# Changing a nanobody against dihydrofolate reductase

The target is dihydrofolate reductase from Bacteroidota: MKNLSIIVAFANDQAIGFKGTMPWHLSEDLKHFKEVTFGQPVIMGRRTWESLPRRPLPGRLNIVVSATMHDVKGCVVVASPAEAVSLCPEESQPFVIGGGALYRHFLPLVNNLYITRIYEDVEADTWFPEVDFAQWNLTSHRKFLNPEGLDYAFQIFERKINEL

The starting binder is a nanobody, numbered sequentially along its chain: QVQLQESGGGLVQPGGSLRLSCAASGSIFSLYSMGWYRQAPGKQRELVAAINTDGGTDYADSVKGRFTISRDNAKNTVYLQMNSLKPEDTAVYYCTAINNREAAQYWGQGTQVTVSS

Every structure and binding effect described here is computed, not measured.

## Ala50→Thr

What does threonine do at the binder's CDR2 position 50?

Result: It is predicted to weaken binding. Neither version has a reliable pose, so contacts cannot say why. The starting sequence remains the working design, the one each change is made on and compared with.

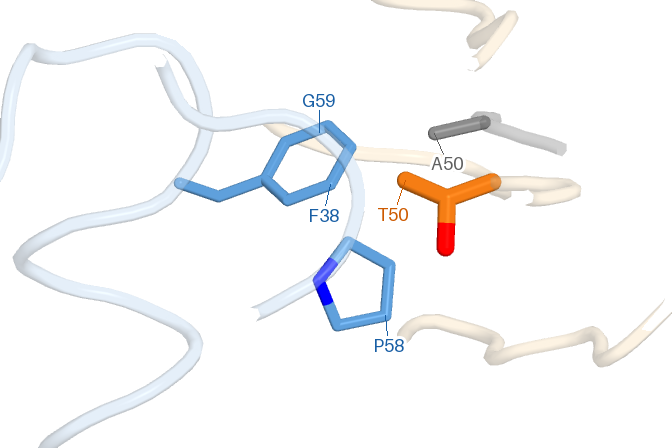
Ala50→Thr near target Phe38, Pro58 and Gly59, with the old side chain gray, the new one orange and target residues blue. Throughout, dashed lines are the polar contacts of just the one model drawn; some don't hold up in repeat predictions, and the text doesn't count them.

## Ser33→Gly

What if binder Ser33, in CDR1, loses its side chain?

Result: The change is predicted to be harmful and is dropped. Placement on the target stays uncertain, leaving the cause unknown.

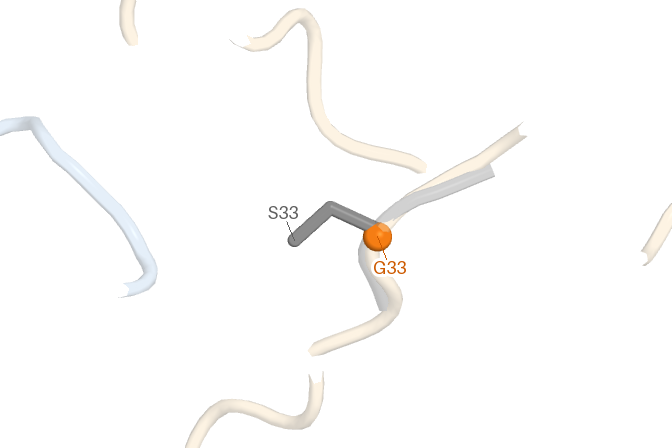
Ser33→Gly, with the binders superimposed and no target residue close enough to draw.

## Ala50→Trp

How does a large aromatic fare at binder position 50?

Result: Tryptophan is predicted to weaken binding, again with no dependable pose to interpret. Alanine stays.

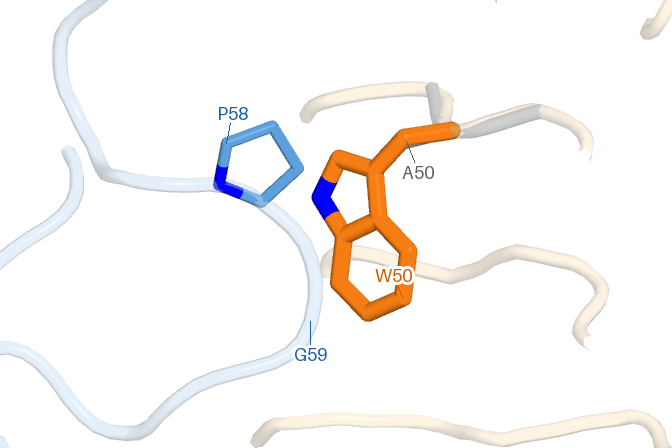
Ala50→Trp, with the binders superimposed, near target Pro58 and Gly59.

## Asn100→Gln

What happens when the amide at the binder's CDR3 position 100 extends by one carbon?

Result: This is predicted to strengthen binding greatly, and it becomes the working design. A credible pose now appears. Gln100 hydrogen-bonds to the backbone of target Arg60 and Asn62 and rests against Leu61, Gly74 and Cys75. The extra length plausibly lets the amide reach backbone groups that asparagine cannot.

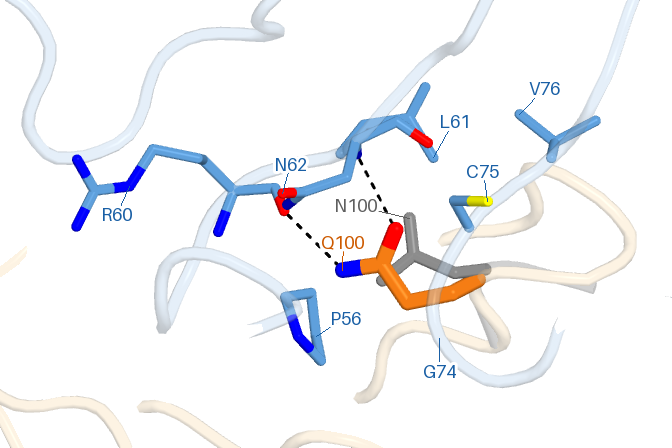
Asn100→Gln among target Arg60, Leu61, Asn62, Gly74 and Cys75.

## Asn52→Phe/Asp58→Glu

What comes of enlarging two of the binder's CDR2 residues?

Result: The pair is predicted to weaken binding sharply and is discarded. In the working design, Asn52 hydrogen-bonds to the backbone of target Pro56 and lies against Pro56 and Pro58. Binder Asp58 forms salt bridges with target Lys34 and Arg60 and touches Phe38 and Pro58. The pose now becomes uncertain. Phenylalanine cannot supply that hydrogen bond, and glutamate holds its charge farther out, so either could be responsible.

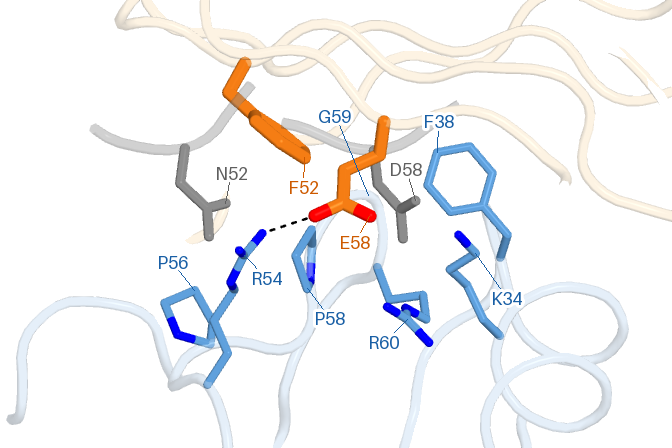
Asn52→Phe/Asp58→Glu near target Lys34, Phe38, Pro56, Pro58 and Arg60.

## Gly56→Leu/Asp58→Ser

What about leucine at 56 and serine at 58 in the binder's CDR2?

Result: Together they are predicted to be very harmful, and neither is kept. Gly56 only grazed target Arg54, while Asp58 paired with two positive residues. Serine gives up that charge, which may explain why no clear pose remains, though leucine could contribute.

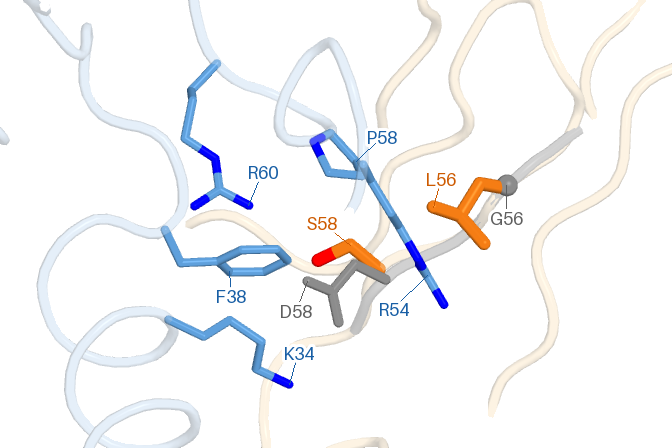
Gly56→Leu/Asp58→Ser overlaid on the earlier pose, near target Lys34, Arg54 and Arg60.

## Tyr59→Gly

Does the side chain at the binder's CDR2 position 59 matter?

Result: Removing it is predicted to be harmless, but brings no clear gain, so tyrosine stays. Both residues hydrogen-bond to target Lys34 through their own backbone, which likely explains the tolerance. Elsewhere, binder Ile98 loses contact with target Arg60, and binder Lys64 no longer sits near the like-charged target Lys34.

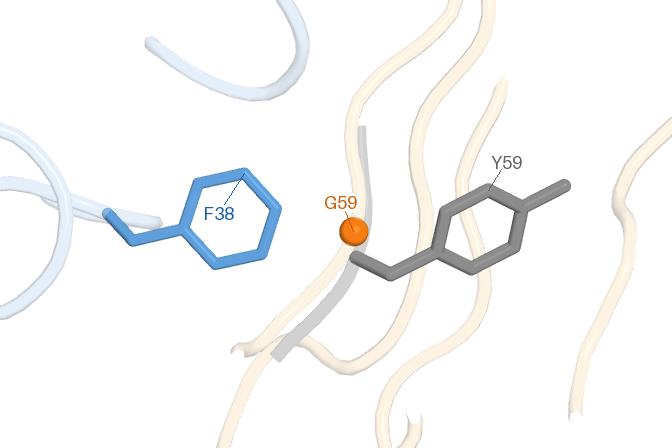
Tyr59→Gly beside target Phe38.

## Asp54→Gly/Gly55→Asp

What if these neighbors in the binder's CDR2 trade places?

Result: The swap is predicted to weaken binding severely and is set aside. Neither position contacts the target consistently, before or after, so contacts don't explain it. Glycine allows backbone angles that other residues resist, and moving it may reshape the loop.

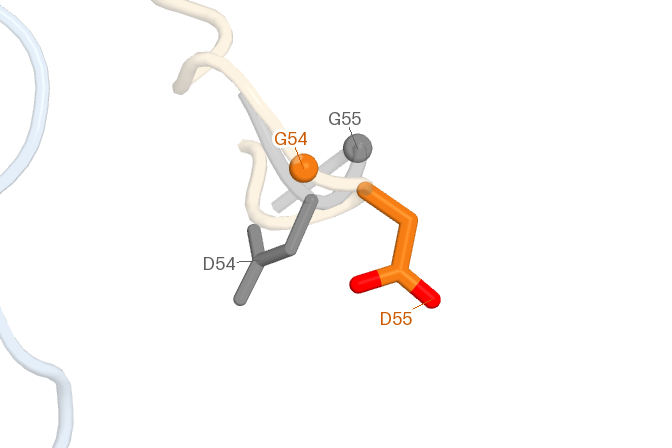
Asp54→Gly/Gly55→Asp, with no target residue close enough to draw.

## Gln100→Phe

How does an aromatic ring compare with the amide at binder position 100?

Result: Phenylalanine is predicted to be very harmful, so glutamine stays. The ring cannot reproduce the hydrogen bonds to the backbone of target Arg60 and Asn62, and the pose is no longer reliable. Taken with asparagine, this suggests the site needs both polarity and reach.

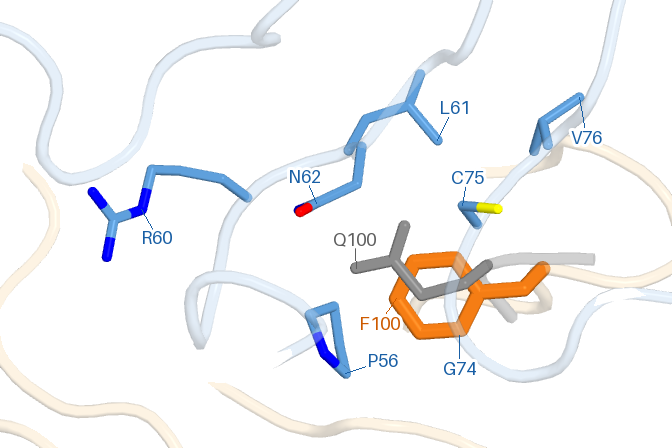
Gln100→Phe among target Arg60, Leu61, Asn62, Gly74 and Cys75.

## Ile98→Asp/Arg101→Phe

What follows from adding a negative charge and removing a positive one in the binder's CDR3?

Result: The combination is predicted to weaken binding greatly and is dropped. Ile98 lay against target Arg60, and Arg101 brushed target Asp71, Cys75 and Val76. No trustworthy pose survives. Both changes make the loop less positive near Asp71, a possible cost, but their effects cannot be separated.

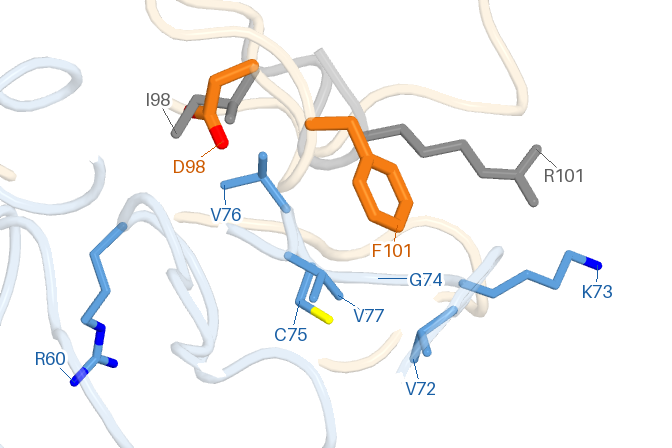
Ile98→Asp/Arg101→Phe overlaid on the earlier pose, near target Arg60, Cys75 and Val76.

## Gly56→Thr/Gln100→Phe

How does the binder fare with threonine in CDR2 alongside phenylalanine in CDR3?

Result: This design is predicted to be very harmful to binding and is not kept. Gly56's faint contact with target Arg54 and Gln100's hydrogen bonds give way to an uncertain pose. Phe100 alone had a similar effect, so we learn little about threonine.

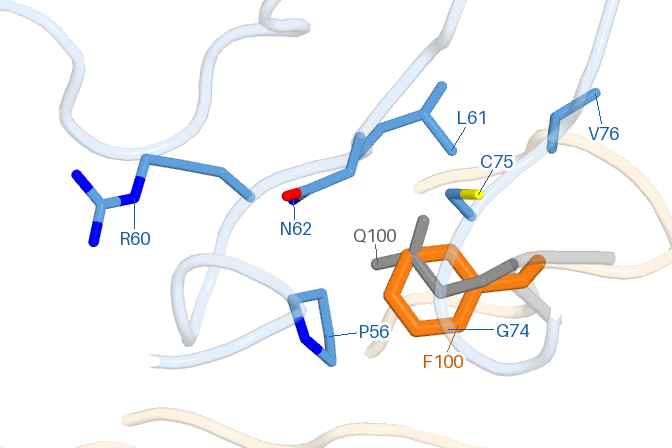
The Gln100→Phe change of this pair, near target Arg60, Leu61 and Asn62.

## Asn52→Met

What does a flexible, nonpolar side chain do at binder position 52?

Result: Methionine is predicted to weaken binding sharply, and asparagine stays. This single change is enough to leave the pose unresolved. Methionine might suit the target's proline rings, but it cannot donate the hydrogen bond to the Pro56 backbone, which appears to matter more.

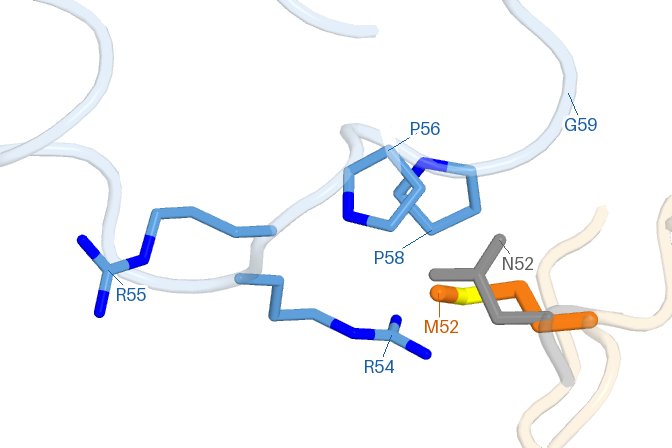
Asn52→Met near target Arg54, Pro56 and Pro58.

## Gly56→Tyr/Glu102→Arg

What about a ring in the binder's CDR2 together with a charge reversal in CDR3?

Result: The pair is predicted to strengthen binding greatly, and both changes join Gln100 in the working design. Where glycine hardly reached target Arg54, Tyr56 lies against both Arg54 and Pro58. Aromatic rings often pack well with arginine and proline.

Binder position 102 has no lasting target contact as either residue, but neighboring Arg101 gains a salt bridge with target Asp71, perhaps helped by removal of the nearby negative charge. Binder Thr57 loses its backbone hydrogen bond to target Arg54, while binder Ile98 and Gln100 loosen from target Arg60 and Leu61, respectively. Neither change was tried alone, so the credit goes to the pair.

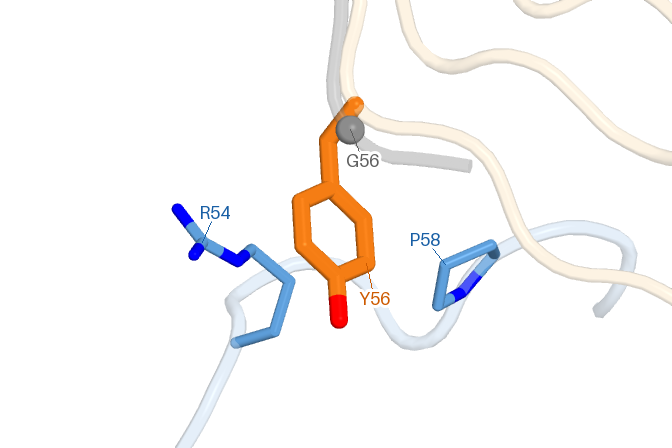
The Gly56→Tyr change of this pair, beside target Arg54 and Pro58.

## Tyr59→His

What does a smaller, more polar ring do at binder position 59?

Result: Histidine is predicted to leave binding about the same, and tyrosine is retained. As with glycine, the binder's backbone keeps its hydrogen bond to target Lys34. A salt bridge between binder Asp61 and target Lys31 disappears at little apparent cost.

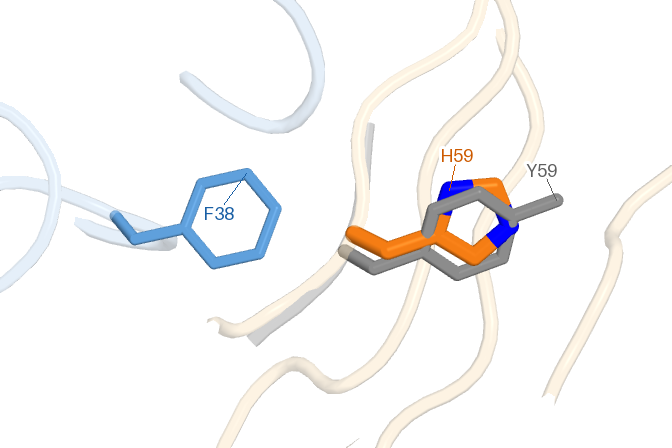
Tyr59→His beside target Phe38.

## Asn52→Ala/Ala103→Trp

What if one binder residue shrinks in CDR2 while another grows in CDR3?

Result: These changes are predicted to be very harmful and are discarded. Alanine lacks Asn52's hydrogen bond to target Pro56. Binder Ala103 nestled against target Leu61, Val76 and Leu87, where tryptophan may be too large. Either could account for the loss of a clear pose.

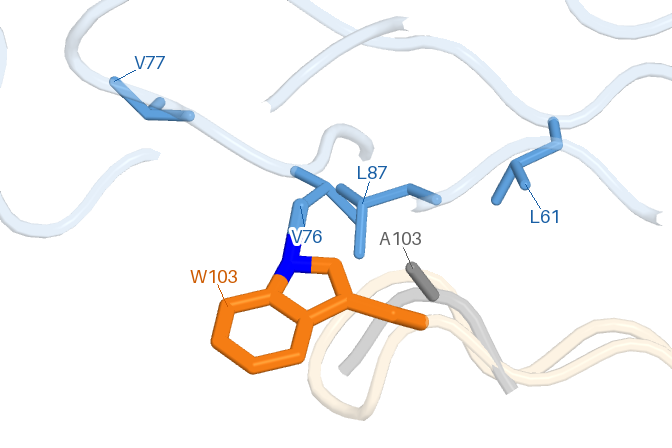
The Ala103→Trp change of this pair, near target Leu61, Val76 and Leu87.

## Tyr56→Glu/Arg101→Leu

How does the binder respond to an acid at 56 and leucine at 101?

Result: The two are predicted to weaken binding severely, so neither is carried forward. Tyr56 covered target Arg54 and Pro58, while Arg101 paired with target Asp71 and leaned on Lys73. Glutamate could in principle pair with Arg54, yet no convincing pose emerges. Losing the ring, the salt bridge or both may be why.

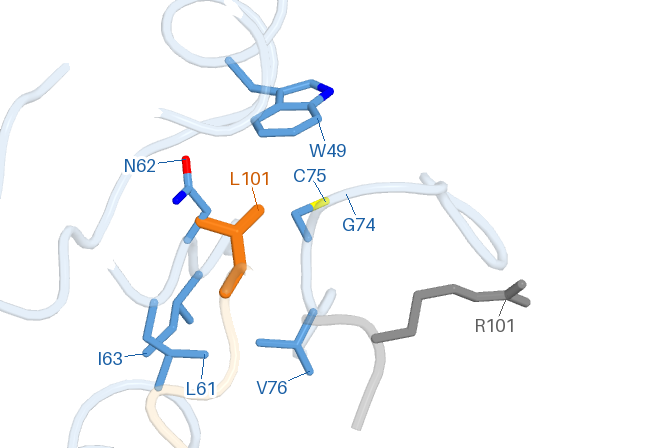
The Arg101→Leu change of this pair, overlaid on the earlier pose near target Gly74, Cys75 and Val76.

## Thr53→Ile/Ile98→Pro

What do isoleucine in the binder's CDR2 and proline in its CDR3 do together?

Result: They are predicted to be very harmful, leaving the working design unchanged. Binder position 53 loses its light touch on target Lys73. Position 98, which skimmed target Gly59, Arg60 and Leu61, now skims only Arg60.

The binder seems to shift. Its Tyr32 meets target Lys73 and Gly74, and its Ser33 hydrogen-bonds to the target's Gly59 backbone. Meanwhile, binder Leu47 leaves that glycine, and binder Tyr59 and Asp61 lose their bonds to target Lys34. Proline's rigid backbone could cause this, though isoleucine cannot be ruled out.

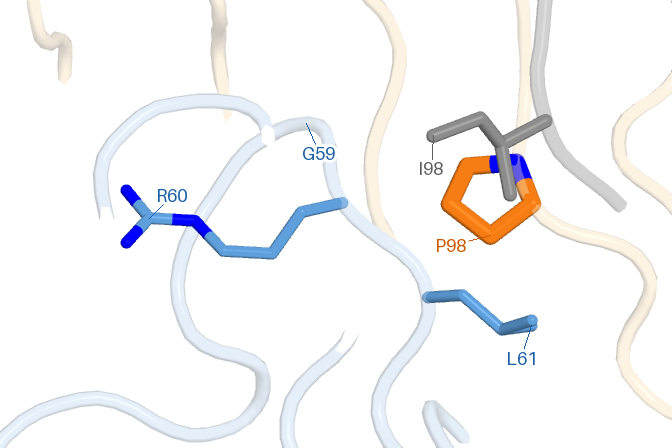
The Ile98→Pro change of this pair, near target Gly59, Arg60 and Leu61.

## The resulting design

The best design overall carries Gly56→Tyr/Asn100→Gln/Glu102→Arg. It has a confidently modelled interface and is predicted to bind far more strongly than the start.

Its sequence is: QVQLQESGGGLVQPGGSLRLSCAASGSIFSLYSMGWYRQAPGKQRELVAAINTDGYTDYADSVKGRFTISRDNAKNTVYLQMNSLKPEDTAVYYCTAINQRRAAQYWGQGTQVTVSS

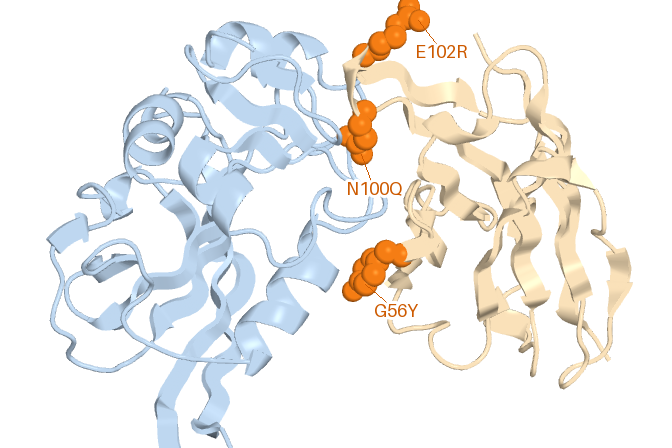
The whole complex, with the target pale blue, the binder pale orange and the changed side chains as orange spheres.

## What this target wants from a binder

The predictions favor amides that reach the target's exposed backbone: binder Gln100 for target Arg60 and Asn62, and binder Asn52 for target Pro56. These have the clearest support, since single changes at each carry large predicted costs.

They also favor binder Tyr56 against target Arg54 and Pro58, together with Arg102. The modelled salt bridges call for acids at binder 58 and 61, facing target Lys34 and Lys31, and for arginine at binder 101, facing target Asp71. None of these positions was changed alone.

Small residues appear to suit binder 50, against target Pro58, and binder 103, against target Leu61, Val76 and Leu87. In the framework, Leu47 and Ala60 rest on target Phe38, and Tyr37 hydrogen-bonds to the target's Gly39 backbone. Binder position 59 bonds through its own backbone and tolerates varied side chains.

The predictions argue against nonpolar replacements at binder 52 or 100 and, less firmly, against enlarging Ala50 or trimming Ser33. They also discourage swapping Asp54 with Gly55 or combining Ile53 with Pro98, even though those positions make little direct contact.